# Mutations in a minibinder against a notothenioid cystatin domain-containing protein

The binder covered a largely nonpolar surface of loops and adjoining strands on a cystatin domain-containing protein from Notothenioidei.

Target sequence: MMGVKTLLLALLIAALEGAGSMPGSLTDVISTDVSLRGVVLAAAVRFNDQSNDAFLFKPSAILRAQRQVVKGLRYVVDLEISRTLCRKRDQNQDLTRCDLQPEGSLQQTFECHTEVWVVPWSNETRTLEMDCQT

Starting design, an 88-residue helical minibinder: SEEERERERLRREVLRFARALTEAALEAWQRRGEYSERKIEELKDLFDRVSAIEEALEDPRLNLRQLRRYRAALERVMREFERLMAED

Backbone model:
Amino acid sequence: MMGVKTLLLALLIAALEGAGSMPGSLTDVISTDVSLRGVVLAAAVRFNDQSNDAFLFKPSAILRAQRQVVKGLRYVVDLEISRTLCRKRDQNQDLTRCDLQPEGSLQQTFECHTEVWVVPWSNETRTLEMDCQT
Amino acid sequence: SEEERERERLRREVLRFARALTEAALEAWQRRGEYSERKIEELKDLFDRVSAIEEALEDPRLNLRQLRRYRAALERVMREFERLMAED
């Protein structure tokens, strides 16, 4: 069997290597990329699940984002997560619609580093790591 | 040894192949709104097979024969992907 398909594969691999981007390398993601919306929301959900605060927190800034292909998509994100006006005990709240606390005694922001696994073809998202500091 | 060096080179080759296939399949996935349900399910199956191979490649004890078998499996996935993408 002539290796037309093998040749095409070899050309694809060589092209990716020649372009300076290897398959599976970490690459920067622009902070406005649509794929980041679910990623940072998942991180905030994880934060809120572990929080004893009276209010919900939500993503307030994306400082840096990277992505790599490794058995799906692994996102590595530095973000800010800030306290909102929405109370944790209230049910059925859409976090994205929660306004942030204004400047004042209730305002609080954490800087977080998170790693989030996404499998788009199975609609799976899982926070692998989250480290937050004030 | 020379065999250990060849094994490690092949392992990296097969891993790069798996990841390149996933990247190509993800590009096709962006157009999934244009596909039949069958085509979407077949594409999901291809993703799953490549991911399973990539996970198996994490084992540092794989020998050259096992690595060649994984490469052959990825070549079959690539042919199936090409056939699937050629369908209207």

Binder helix 1 lay across target M22, P23, V69 and L73 and reached P120 and W121, while helix 2 ran from target W121 to V70 and K71. All structures and binding effects here were computed, and would need confirming by experiment. Each trial mutated the binder, starting from the best design so far, and was compared with that design.

## Trial 1: F47L

Binder F47, in helix 2, rested against target W121. Replacing it with leucine had a positive predicted effect. L47 kept the tryptophan contact, and in a shifted pose binder R19 reached target V69 and hydrogen-bonded to its backbone. The smaller hydrophobic side chain may have let the helices settle more favorably. F47L was carried forward.

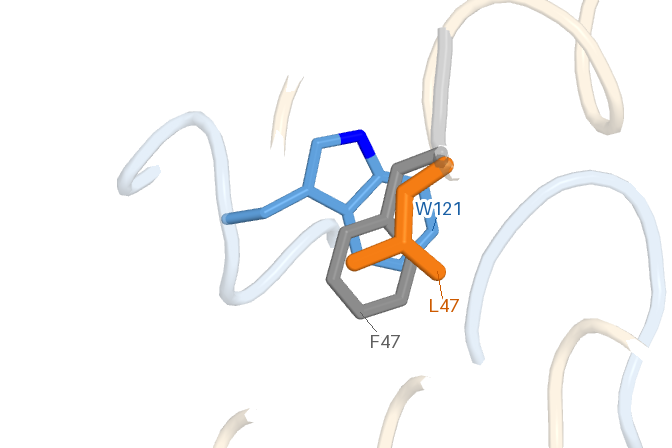
F47L beside target W121, with the old binder laid onto the new pose, the old side chain in gray, the new in orange and the target in blue. In every panel, a dashed line is a polar contact in that particular model; the text follows the consensus of the predictions, so the two can differ.

## Trial 2: R19V

In helix 1, binder R19 touched target P23, G24 and V69 and hydrogen-bonded to the V69 backbone. The predicted effect of valine was neutral, and it was not kept. V19 retained only the G24 and V69 packing. As the pose moved, binder L15 met target P23 and binder R16 bonded to the target A15 backbone, while binder A20 and E54 lost target P23 and V70, respectively. Gains and losses may have balanced.

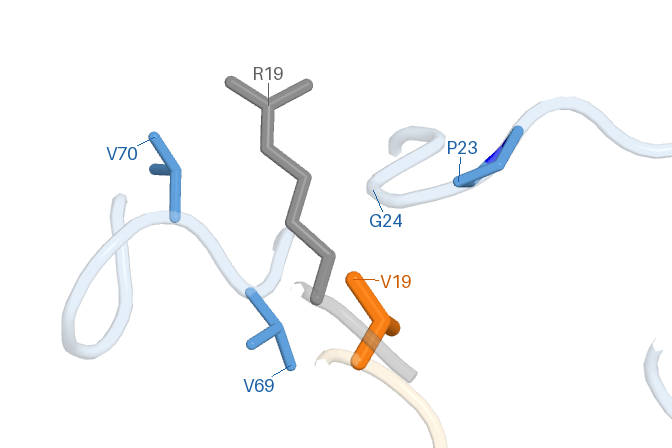
R19V with target P23, G24, V69 and V70.

## Trial 3: I40V

Binder I40, in helix 2, had no lasting contact with the target. Shortening it to valine was neutral in the prediction and was not adopted. The pose shifted, but V40 also stayed off the interface, which probably explained the tolerance.

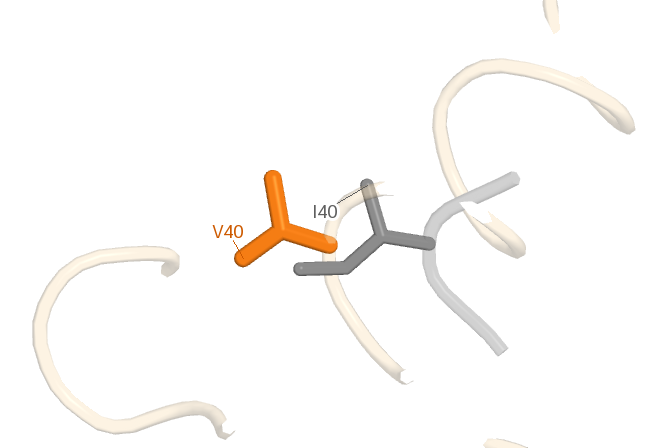
I40V, with no target residue near enough to be drawn.

## Trial 4: E23P

Proline replaced binder E23, which lay against target P23 and V69 from helix 1. The predicted effect was strongly negative, and the binder could not be placed reliably. Proline lacks the backbone hydrogen that helical bonding requires, so it probably distorted this contact helix.

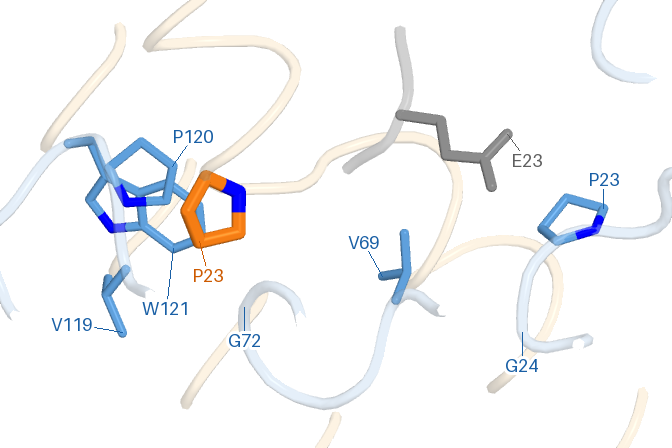
E23P laid onto the earlier pose, near target P23, G24, V69 and W121.

## Trial 5: M85E

Binder M85, near the end of helix 3, made no consistent target contact. Glutamate had a neutral predicted effect and was not retained. In a shifted pose E85 only grazed target M1, suggesting that the new charge was too peripheral to matter.

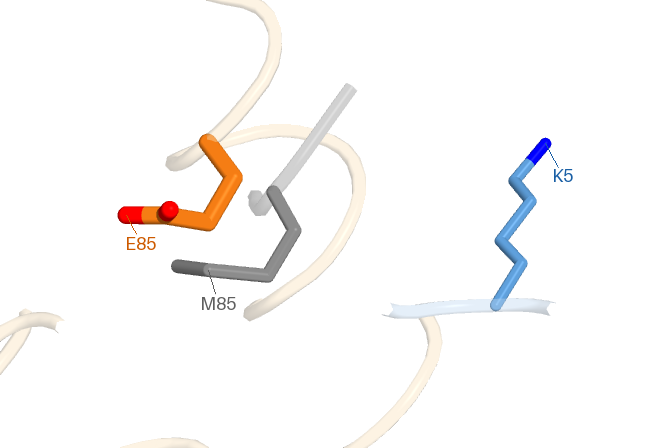
M85E with target K5.

## Trial 6: E23Y

Binder E23, in contact with target P23 and V69, was changed to tyrosine. This had a negative predicted effect. Y23 met target L16 in place of both former partners, so the bulky ring may have fitted poorly where glutamate had lain.

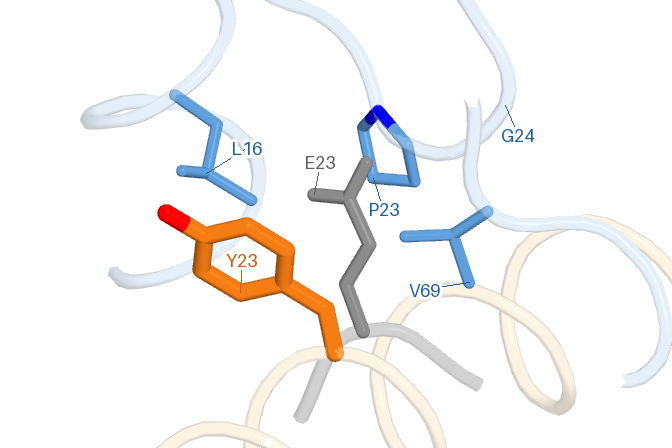
E23Y with target L16, P23, G24 and V69.

## Trial 7: E58D + E82D

Binder E58, in helix 2, lay along target K71 and formed a salt bridge with it, while binder E82, in helix 3, brushed target K5. Shortening both to aspartate gave a neutral predicted effect, leaving the best design so far unchanged. In the shifted pose D58 kept the salt bridge without the packing, and D82 skimmed target G3 and V4. Charge may have mattered more than length at position 58.

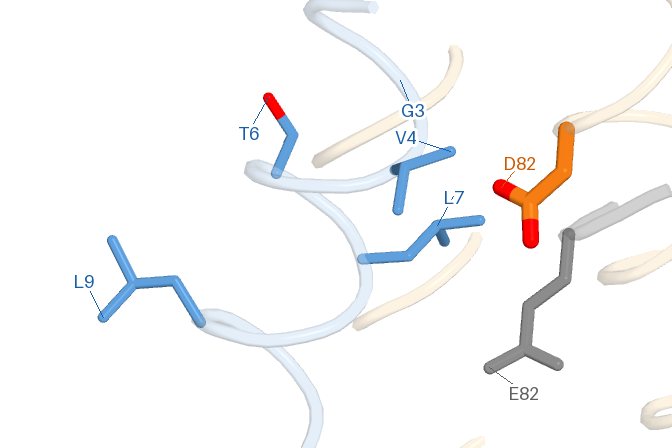
E82D with target G3, V4, T6, L7 and L9.

## Trial 8: E54Q

From helix 2, binder E54 touched target V70 and K71 and hydrogen-bonded to the K71 backbone. With glutamine there, the predicted effect was strongly negative, and no dependable complex emerged. Because the two residues are similar in size, the likely cause was loss of the carboxylate, a strong hydrogen-bond acceptor well suited to the neighborhood of a lysine.

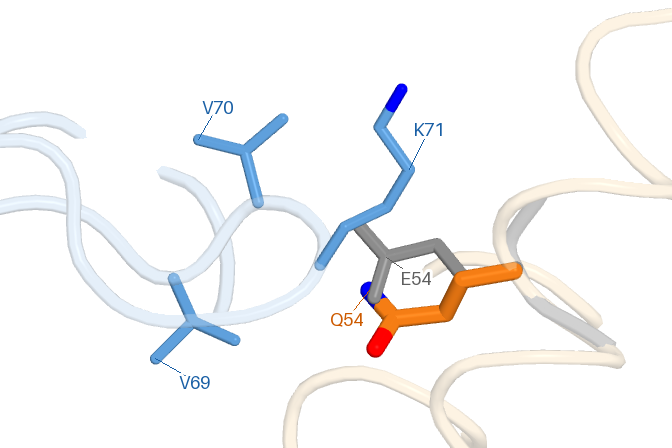
E54Q laid onto the earlier pose, beside target V69, V70 and K71.

## Trial 9: E54R + A86E

Arginine replaced binder E54, the partner of target V70 and K71, and glutamate replaced binder A86, which had no stable contact from helix 3. Together they had a large negative predicted effect and left the pose uncertain. A positive charge beside target K71 was the likelier cause, consistent with E54Q, although the mutations were not separated.

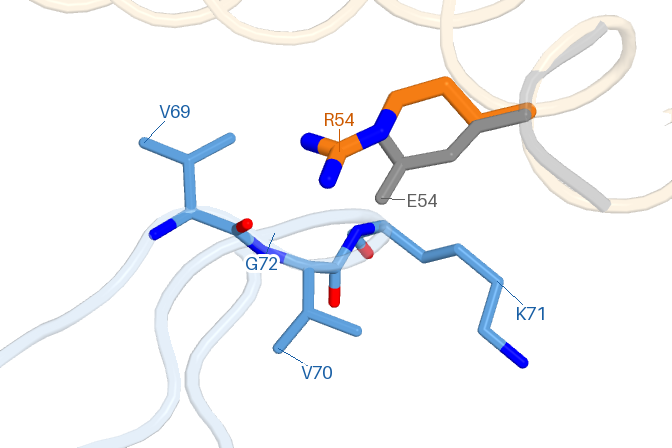
E54R laid onto the earlier pose, with target V69, V70, K71 and G72.

## Trial 10: L21F

Binder L21, a helix 1 residue without persistent target contact, became phenylalanine. The predicted effect was neutral, so leucine stayed. F21 made no lasting contact either, though in the altered pose binder R79 met target V4 and binder E54 left target V70. The position apparently had room for a larger hydrophobic residue.

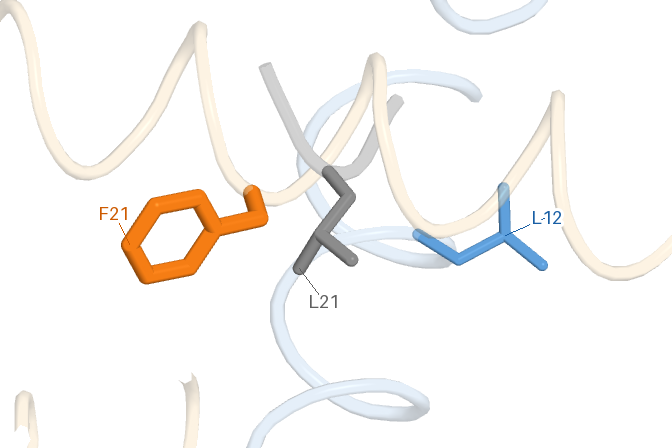
L21F with target L12.

## Trial 11: L21K + E58I

This trial put lysine at binder L21, off the interface, and isoleucine at binder E58, the salt-bridge partner of target K71. A strongly negative predicted effect followed, with no trustworthy placement of the binder. Isoleucine could not pair with the target's charge, and lysine at position 21 may have disturbed the binder's own packing. Either or both could have been responsible.

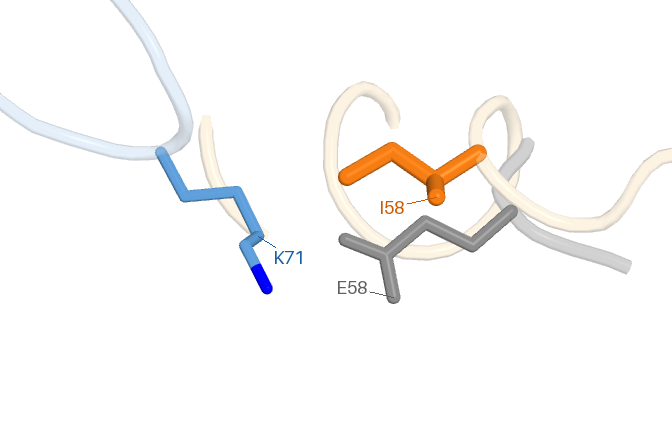
E58I laid onto the earlier pose, beside target K71.

## Trial 12: R19Q + L47G

Binder R19, which contacted target P23, G24 and V69, became glutamine, and binder L47, which touched target W121, became glycine. The pair's predicted effect was strongly negative, and the binding geometry was unresolved. Glycine offered no side chain to the tryptophan and tends to destabilize helices, a plausible explanation that this trial could not isolate.

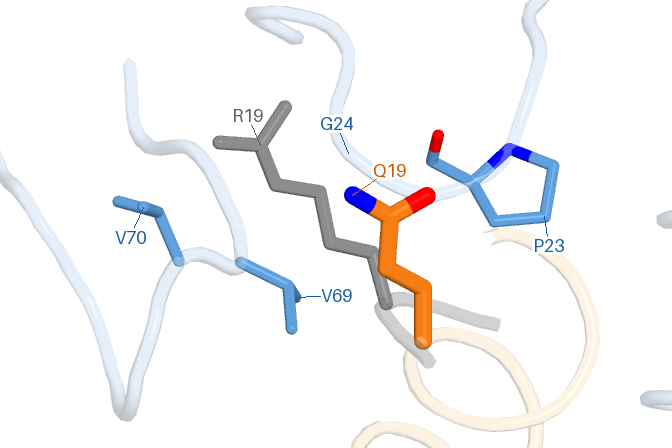
R19Q with target P23, G24, V69 and V70.

## Trial 13: K44L + E54R

In helix 2, binder K44 lay against target W121, and binder E54 engaged target V70 and K71. Changing them to leucine and arginine, respectively, was strongly negative in the prediction. No reliable pose was found. The result matched the other losses of the acid at position 54, leaving the contribution of K44L unknown.

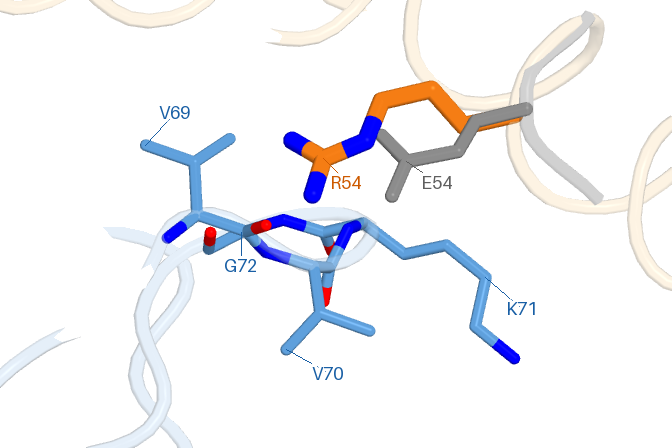
E54R laid onto the earlier pose, near target V69, V70, K71 and G72.

## Trial 14: K44I

Binder K44, alongside target W121, was changed to isoleucine alone. The predicted effect was large and negative. I44 still touched the tryptophan, but the pose shifted and binder R19 lost both its packing and its hydrogen bond with target V69. A long, flexible, positive side chain may have suited the aromatic ring better than a branched one. The contacts did not fully explain the drop, since R19V had lost the same hydrogen bond without penalty.

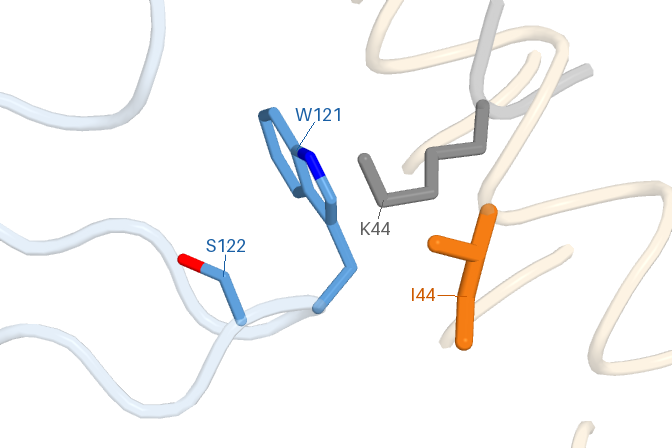
K44I with target W121 and S122.

## Trial 15: R19Q + S51M

Glutamine replaced binder R19, the partner of target P23, G24 and V69, and methionine replaced binder S51, which only grazed target K71 and W121 from helix 2. The predicted effect was positive. Q19 preserved the arginine's contacts, including the backbone hydrogen bond, while M51 nestled against target K71, V119 and W121. With the shift in pose, binder E23 gained a salt bridge to target R67, and binder E54 lost touch with target V70.

Methionine may have filled a nonpolar space that serine left open, but neither mutation was tested alone. Both were carried forward with F47L.

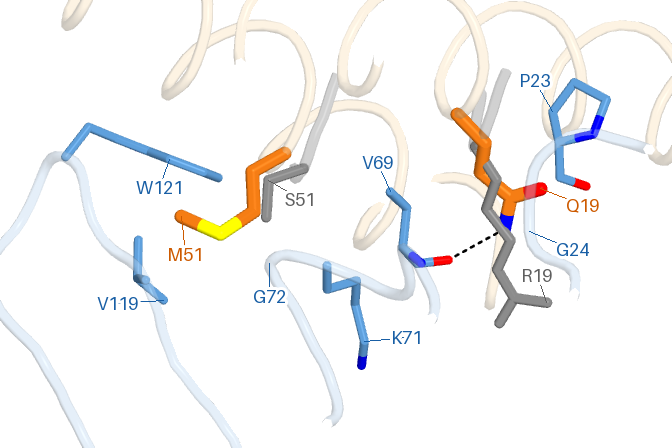
R19Q + S51M with target P23, G24, V69, K71, G72, V119 and W121.

## Trial 16: L21R + L26P

In helix 1, binder L21 had no regular target partner, whereas binder L26 sat against target L73 and W121. Substituting arginine and proline, respectively, had a strongly negative predicted effect, and the complex could not be modelled with confidence. Proline probably disrupted the helix and removed hydrophobic contact, though a charge at position 21 may also have contributed.

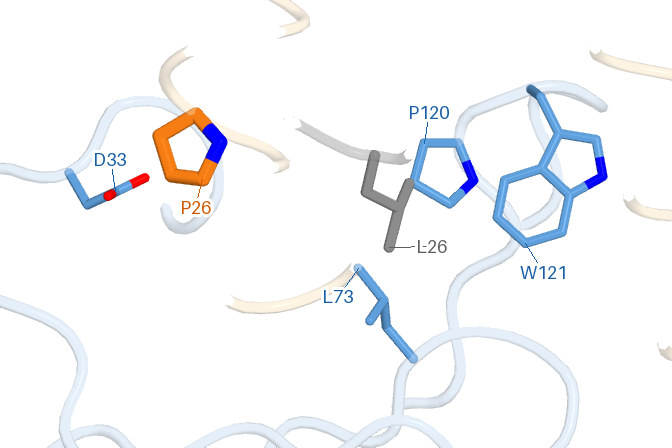
L26P laid onto the earlier pose, with target D33, L73, P120 and W121.

## The design with R19Q + F47L + S51M

The best design overall combined the mutations of trials 1 and 15. Relative to the start, their predicted effect was strongly positive, and the interface was modelled with confidence.

Final sequence: SEEERERERLRREVLRFAQALTEAALEAWQRRGEYSERKIEELKDLLDRVMAIEEALEDPRLNLRQLRRYRAALERVMREFERLMAED

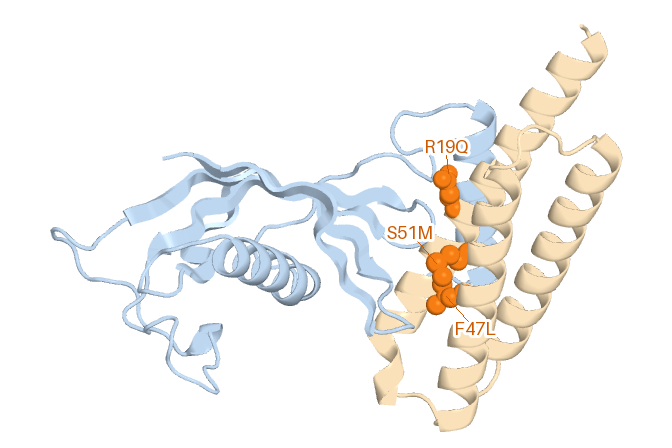
The whole final complex, with the target in pale blue, the binder in pale orange and the side chains changed by R19Q + F47L + S51M as orange spheres.

## What the predictions favored

The predictions favored a binder that surrounded target W121 with hydrophobic side chains at L26, W29, L47 and M51, supported by K44 and a hydrogen bond from D48. Fit appeared to matter more than hydrophobicity alone, since leucine surpassed phenylalanine at binder position 47 and lysine far surpassed isoleucine at 44.

Near target K71, the favored binder residues were acidic: glutamate at 54 for the backbone hydrogen bond, and glutamate or aspartate at 58 for the salt bridge. Against target V69, binder position 23 did best as glutamate, which in the final design also paired with target R67. Binder position 19 was more permissive, with arginine or glutamine bonding to the target V69 backbone and valine tolerated.

The predictions argued against removing the acid at binder position 54, placing tyrosine at 23 or putting proline in helix 1. Glycine at 47, isoleucine at 58 and a positive charge at 21 were also suspect, though each was tried only in combination. Conservative or peripheral mutations away from the main interface offered no predicted gain.